Designing a nanobody against a ribonuclease P protein

The starting design is a nanobody that sets all three of its binding loops, the CDRs, against the ribonuclease P protein component of Candidatus Absconditabacteria. Every structure and every effect on binding described here is predicted by computation, not measured.

Target sequence: MLKKRYKLTGKDINFLFKKQNIVHGKYFSFFWFYQYPNRKYNQFAFQVPLKLSKKATTRNFIKRQLFEYIKKKQYEKKTFNGGYYKVFIVFNKKTIAFLKENVESEQKKLIKEQILDFFAFSFNNLNKFLGKR

Starting design: QVQLVESGGGLVQPGGSLRLSCAASGSIPFVYDMGWYRQAPGEQRESVASMAFNGDIDYADSVKGRFTISRDNAKNTVALQMNSLKPEDTAVYYCHAEIFRNVPLLDYWGQGTQVTVSS

A model of the two together, with the target as the first chain:
Amino acid sequence: MLKKRYKLTGKDINFLFKKQNIVHGKYFSFFWFYQYPNRKYNQFAFQVPLKLSKKATTRNFIKRQLFEYIKKKQYEKKTFNGGYYKVFIVFNKKTIAFLKENVESEQKKLIKEQILDFFAFSFNNLNKFLGKR
Amino acid sequence: QVQLVESGGGLVQPGGSLRLSCAASGSIPFVYDMGWYRQAPGEQRESVASMAFNGDIDYADSVKGRFTISRDNAKNTVALQMNSLKPEDTAVYYCHAEIFRNVPLLDYWGQGTQVTVSS
Repeated sequence: MLKKRYKLTGKDINFLFKKQNIVHGKYFSFFWFYQYPNRKYNQFAFQVPLKLSKKATTRNFIKRQLFEYIKKKQYEKKTFNGGYYKVFIVFNKKTIAFLKENVESEQKKLIKEQILDFFAFSFNNLNKFLGKR
Repeated sequence: QVQLVESGGGLVQPGGSLRLSCAASGSIPFVYDMGWYRQAPGEQRESVASMAFNGDIDYADSVKGRFTISRDNAKNTVALQMNSLKPEDTAVYYCHAEIFRNVPLLDYWGQGTQVTVSS
């Protein structure tokens, strides 16, 4: 549902790893960099790790919830202190442990509630960081 | 292209100490987690200690309070200080890293270093 133009490529993600600008939220960490000056939008990506779930359907469900949240909040279109960014979102190790029981028992409603609460809380840390720049 | 290079194993008496070291080298985009596994003869390889890029640490219950993991993110190194060693700690210890390479996290393993705790 979030359009492909608002998603990072593998090349973008490797670039973000090289730059190592990282904001550590409680549940997620964010690799970030300035968007190209000619692009008036933010771009996002993340990977749901295999260690959270070996089932592709479960990983895709989690990915969809996170992208739907970004779209619902219109974060691909909002400025942060007048700027736009590339952001790669990484699950913190403790977050995987917190989610594991509900993921293993395939409690989709509980998984959705947990992941969105965790993401919203952690994204607030990023938002505050980028707002002060 | 990525290599994990271990050092520090050996023979030690019960109650003794050893320090294991491991460095990741090569073309490394990002190291997510680094740590140590061990395997005794006839047993499955088991996690001992790990530290993620954000500082989160996990220890196996059997080593808590005796082993201390440390990590230098800039150098992609991890170390394991092993104190109050017991015969049950005898195993081959493997450095392990989860590294982002072309997007998915991939597991990398060292060659292993023998730790023997014996009178």

Residues are numbered sequentially along each chain, without an antibody numbering scheme. The binder's P29, F30 and F100 gather around target F17, while its F53 lies against target H24, S29 and V90. Binder Y32 also touches V90 and hydrogen-bonds to the target backbone at F91 and K93. Nearby, the binder's D33 and D58 form salt bridges with target K93, and its E98 pairs with target K51. This is our first running best, and every change is made in the binder.

What happens if we make D33W and D56S? Predicted affinity falls sharply. D33 pairs with target K93 and D56 rests against target K94, but the new design has no reliable placement. Tryptophan may be too bulky beside K93, though either change could be responsible.

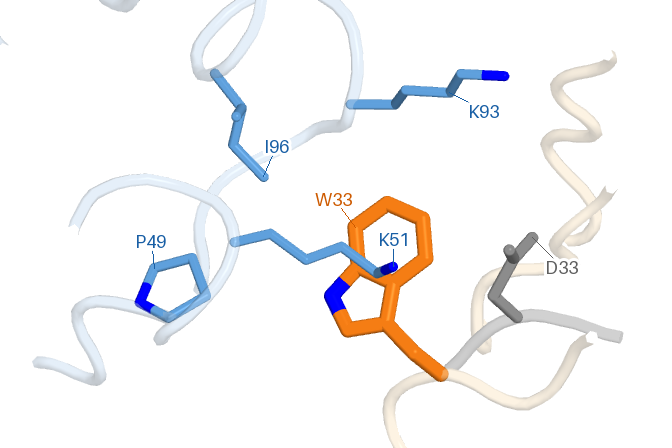
D33W near target K51, K93 and I96, with the old side chain in gray, the new one in orange and target residues in blue. Only one of the repeated predictions is pictured each time, with dashes for its possible hydrogen bonds; the text follows the consensus of the predictions, so the two can differ.

How about Y32D with F100L? This design is far inferior by the score. It gives up the tyrosine that bonds to the target backbone and the ring that meets target F17 and Q47. The smaller replacements plausibly cannot reach as far, but their contacts are uncertain.

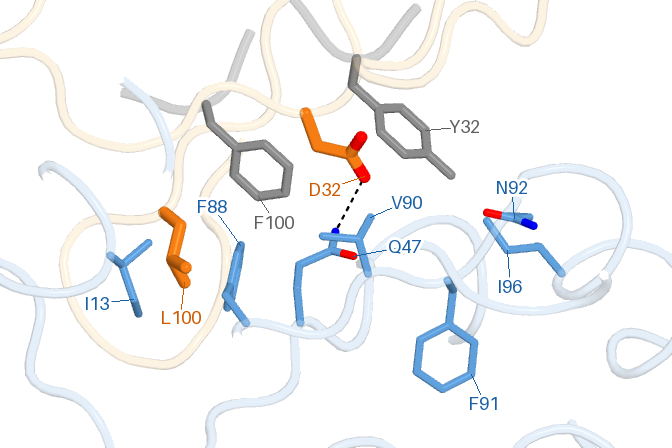
Y32D and F100L among target Q47, V90 and F91.

What do you expect from F30R with F100E? The result is expected to be a much weaker binder, with no dependable pose. Both phenylalanines lie against target F17, and F30 also reaches target I22 and F31. Charged groups are costly to remove from water, so they probably suit this oily patch poorly.

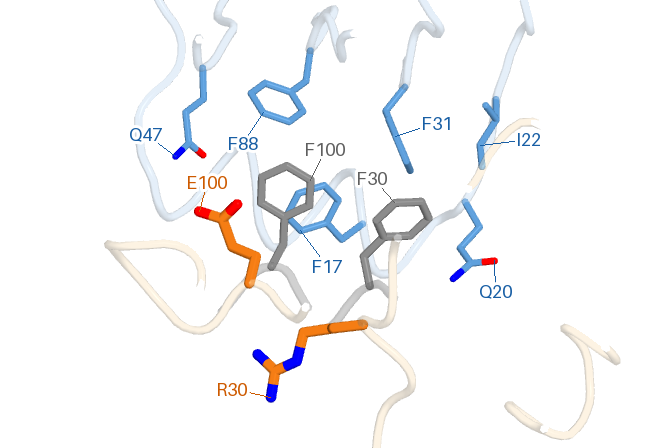
F30R and F100E, overlaid on the earlier design's pose, beside target F17, I22 and F31.

Where do Y32L and D56E take us? Predicted affinity falls. Leucine still touches target V90 but loses tyrosine's hydrogen bonds, while the longer glutamate gains bonds to the target backbone at K93 and K94. Several other contacts shift too. The tyrosine looks like the important loss, although this pair cannot establish that.

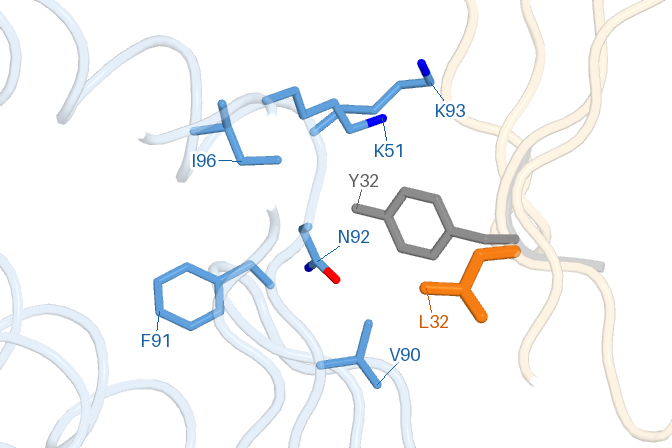
Y32L beside target V90, F91 and K93.

And if we try Y32H with S50T? By the score, the design is far inferior, and its position on the target is unresolved. Histidine is shorter than tyrosine and may miss the target backbone. Threonine adds a methyl group where S50 hydrogen-bonds to target K93, which could also interfere.

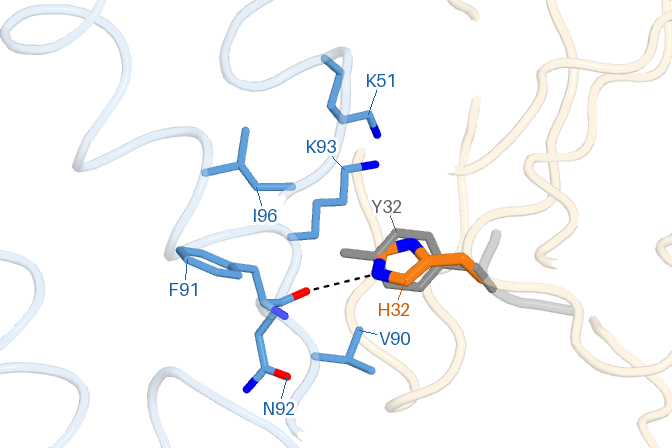
Y32H with target V90, F91 and K93.

What comes of F53G and E98W? We get a large fall in predicted affinity. Glycine removes the ring covering target H24, S29 and V90, and tryptophan removes the charge paired with target K51. With no trustworthy pose to inspect, either loss is a plausible cause.

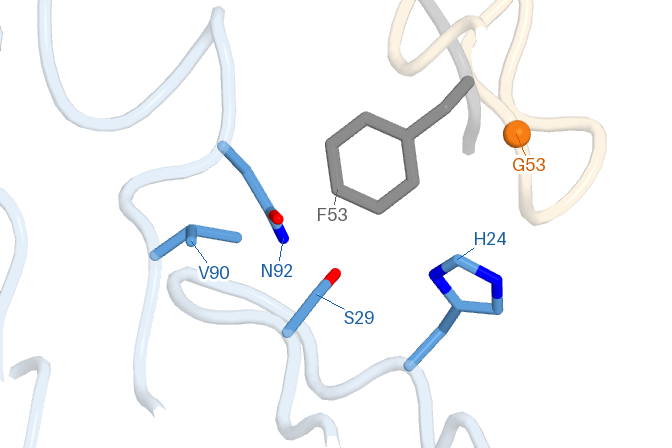
F53G opposite target H24, S29 and V90.

How does P29S fare alongside D56E? Predicted affinity rises, and this design becomes the running best. Serine keeps proline's contact with target F17 and adds a hydrogen bond to target N14. Glutamate, one carbon longer than aspartate, again bonds to the target backbone at K93 and K94. These gains seem to outweigh binder Y32 losing touch with target V90, and both changes carry forward.

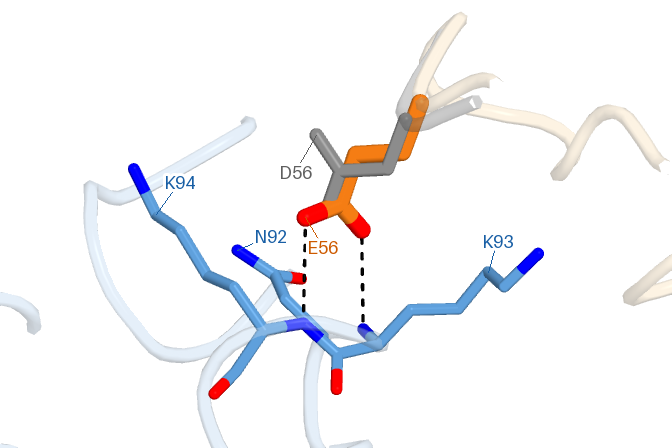
D56E alongside target N92, K93 and K94.

From here, what do N54S and N102Y do? They make a design that is far inferior by the score. Serine still meets target H24, while tyrosine lies against target G10 and N14 without asparagine's hydrogen bond to N14. That bond may matter, but the contacts hardly explain so large a drop.

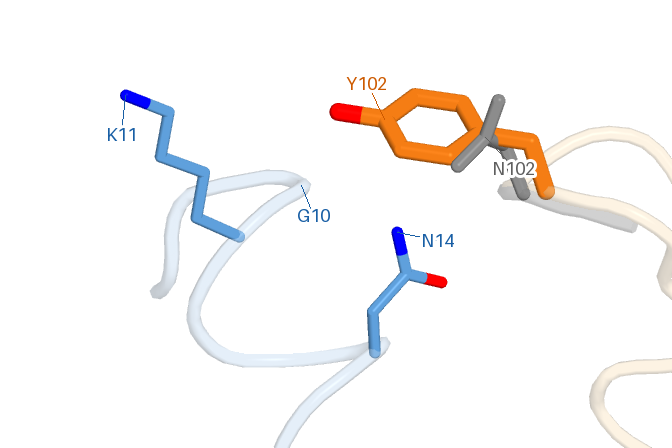
N102Y near target G10, K11 and N14.

What if we choose S29I and F53H? We should expect a much weaker binder. Isoleucine lacks the hydroxyl of the serine that bonds to target N14, and histidine puts a more polar ring where F53 meets target I22, H24 and V90. Either could hurt, and the new contacts cannot be assigned.

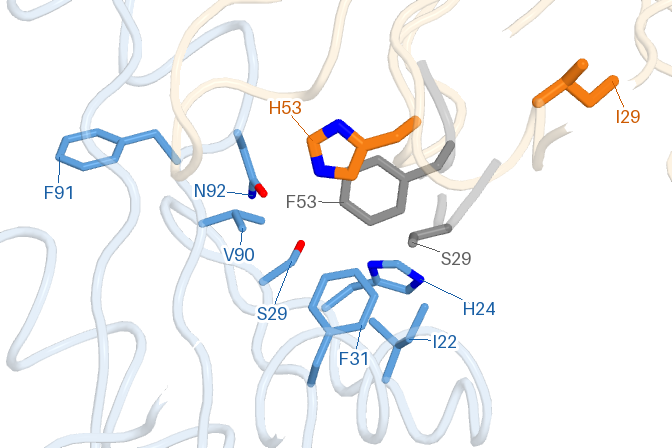
F53H and S29I, superimposed on the earlier design's pose, with target I22, H24 and V90.

What about N54S with E56G? Predicted affinity falls steeply, and no clear pose emerges. In the running best, N54 touches target H24 and E56 bonds to the backbone of target K93 and K94. Glycine has no side chain to make such bonds and may loosen the loop, though N54S could contribute.

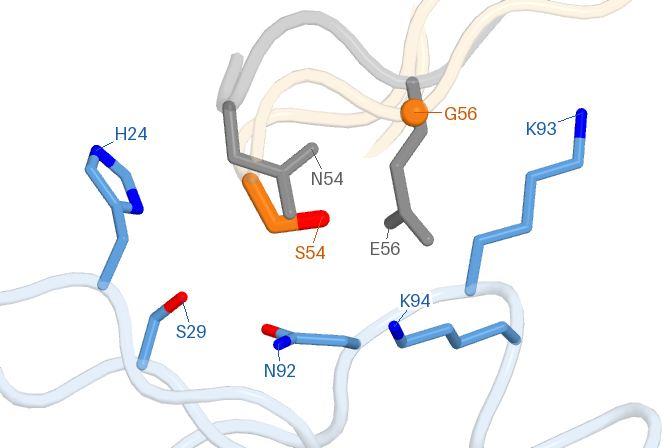
N54S and E56G near target H24, K93 and K94.

How do I57T and P104L turn out? This design is superior by the score, so both changes join the running best. Neither position holds a steady contact before or after, suggesting an indirect effect on loop shape. Elsewhere, binder Y32, F53 and V103 gain contacts with target V90, F31 and I13, respectively. Target K93 loses its packing against binder E56 and its salt bridge to binder D58.

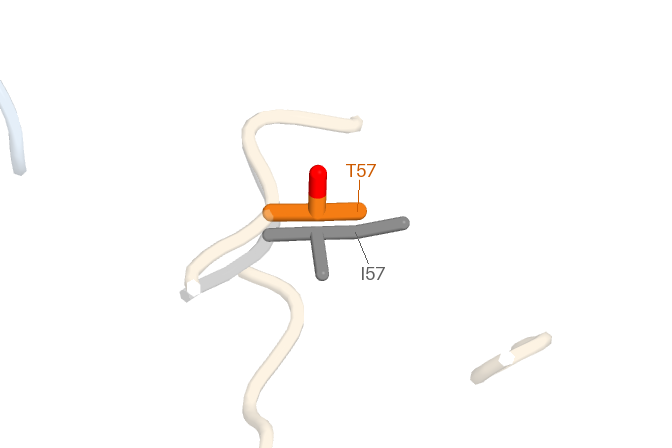
I57T, with no target residue close enough to be drawn.

What follows from E98Q and V103N? A much weaker binder is expected. Glutamine trades the salt bridge to target K51 for a hydrogen bond, and polar asparagine only grazes target I13, where valine sat against it. Binder S29, F30 and F53 also lose contacts, so the disturbance seems to spread across the interface.

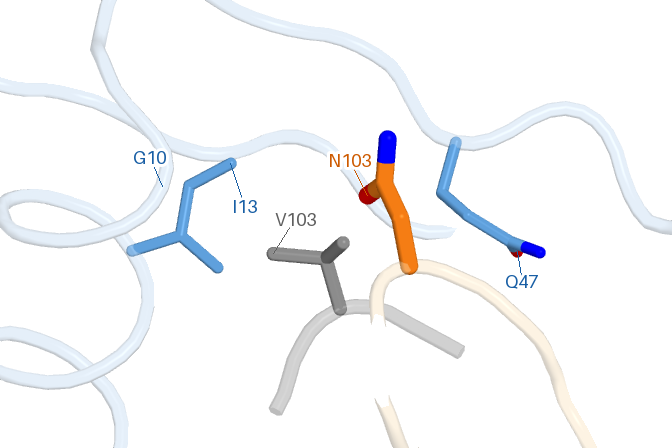
V103N beside target G10, I13 and Q47.

What would you predict for Y32R with N102L? The design is far inferior by the score and cannot be placed reliably. Arginine brings positive charge near target K51 and K93, where tyrosine held the backbone, so repulsion is possible. Leucine cannot reproduce asparagine's hydrogen bond to target N14.

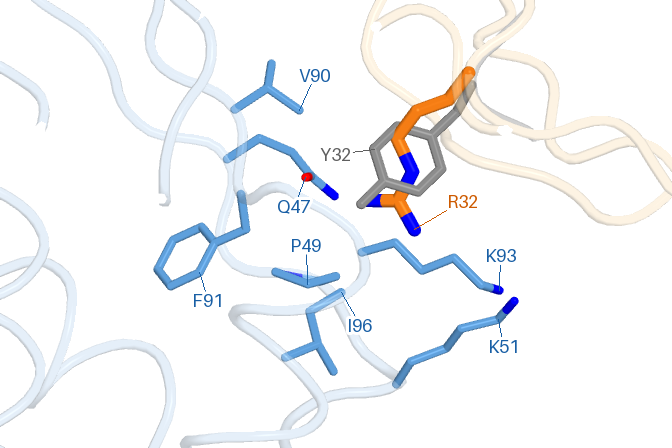
Y32R among target K51, F91 and K93.

And S29L together with N54Q? Predicted affinity falls a long way. Leucine touches target N14 and F17 without serine's hydrogen bond, while glutamine stays against target H24. Binder N102 also loses its bond to N14, and binder F53 and V103 lose some packing. The return of binder D58's salt bridge to target K93 apparently cannot compensate.

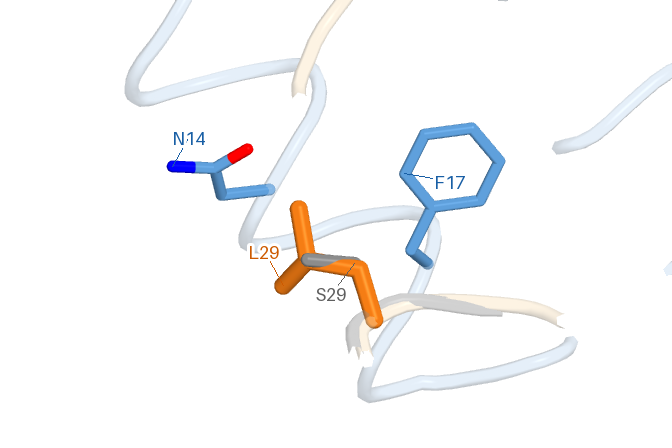
S29L next to target N14 and F17.

How do S29P and F30G compare? By the score they are far inferior. Proline meets target F17 and K18 but makes no bond to N14. Glycine only brushes target F17, whereas phenylalanine lay against F17, I22 and F31. Emptying that hydrophobic patch is probably costly, though the changes are not separated.

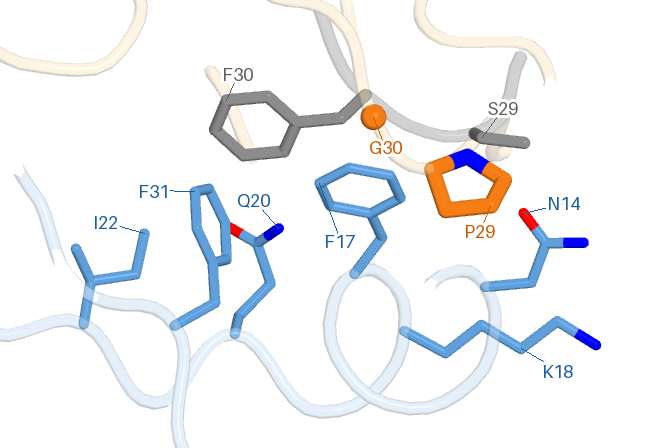
F30G and S29P with target N14, F17, I22 and F31.

What happens with D33A and R101V? The design is expected to be a stronger binder and becomes the running best. Alanine still touches target K93, although the salt bridge from position 33 and the hydrogen bond from binder S50 disappear. Binder E98 now pairs with K93, and binder D107 with target K51, so both lysines have acidic partners. Position 101 has no steady contact either way, but removing its positive charge may help against this basic surface. Neither change can take the credit alone.

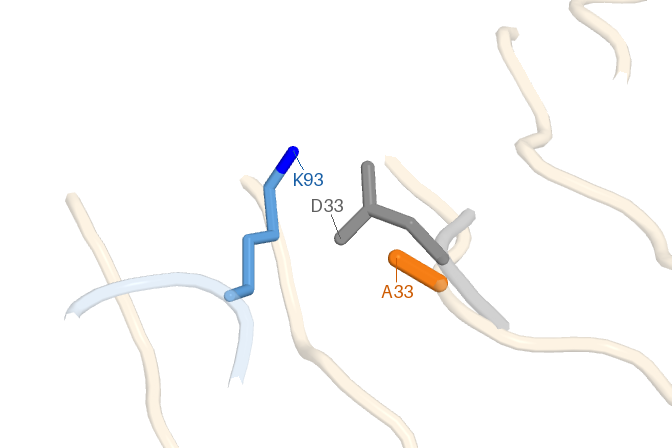
D33A beside target K93.

Where do E56Q and N102T leave us? Predicted affinity falls. Glutamine stays against target K94 but loses the bond to its backbone, and threonine merely skims target N14 and F17, without asparagine's bond to N14. These missing hydrogen bonds are a likely cause, along with packing lost by binder A33 and F53.

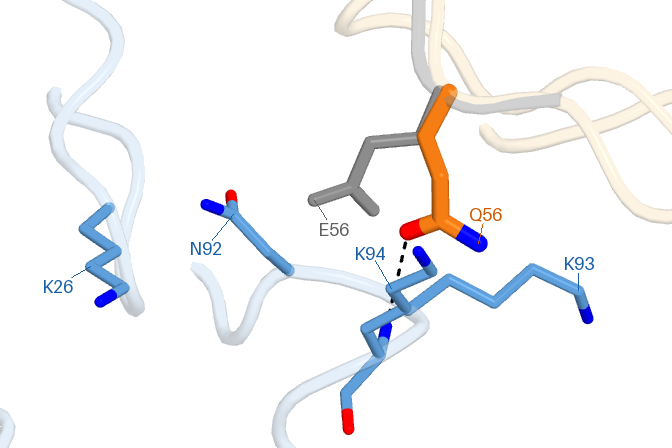
E56Q near target K26, K93 and K94.

What about S29V with A33D? This design is far inferior by the score, and its pose is uncertain. Valine replaces the serine bonded to target N14, while aspartate returns where alanine touches target K93. Earlier designs sit well with D33, which casts suspicion on valine, although aspartate might now compete with binder E98.

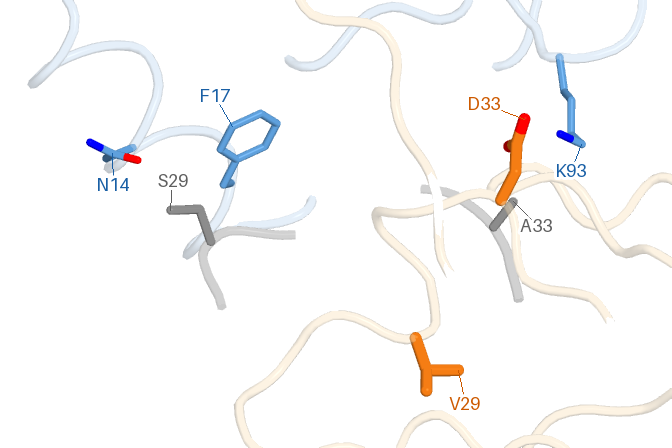
S29V and A33D, laid over the earlier design's pose, with target N14, F17 and K93.

The best design overall carries P29S, D33A, D56E, I57T, R101V and P104L. It is far superior to the start by the score, and its interface is predicted with confidence.

Final design: QVQLVESGGGLVQPGGSLRLSCAASGSISFVYAMGWYRQAPGEQRESVASMAFNGETDYADSVKGRFTISRDNAKNTVALQMNSLKPEDTAVYYCHAEIFVNVLLLDYWGQGTQVTVSS

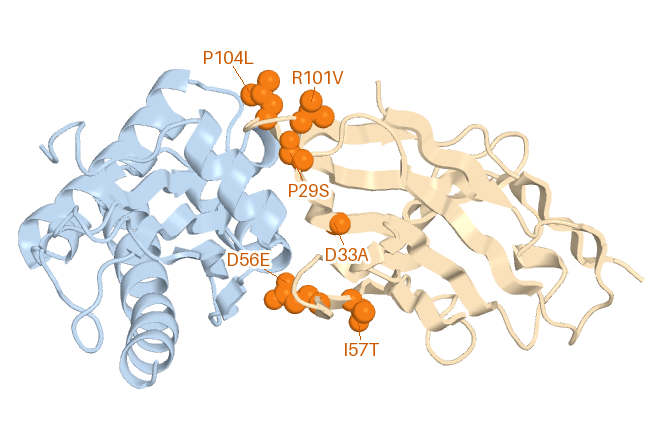
The whole final complex, with the target pale blue, the binder pale orange and side chains that differ from the start as orange spheres.

So what does this target want from a binder? Because the changes come in pairs, the preferences at single positions are inferences. The predictions favor an aromatic core, with binder F30 and F100 around target F17, binder F53 across target I22, H24, F31 and V90, and binder Y32 bonding to the backbone of target F91 and K93. A small hydrophobic side chain, binder V103, covers target I13.

Around that core, they favor polar groups of suitable reach: binder S29 and N102 for target N14, binder N54 against target H24, and binder E56 for the backbone of target K94. The binder's acidic E98 and D107 answer target K93 and K51, with a small alanine at position 33. The predictions argue against shrinking or charging the aromatic residues, putting a bulky ring at binder position 33, placing valine, leucine or isoleucine at binder position 29, and giving up the hydrogen bonds to target N14 and the target backbone.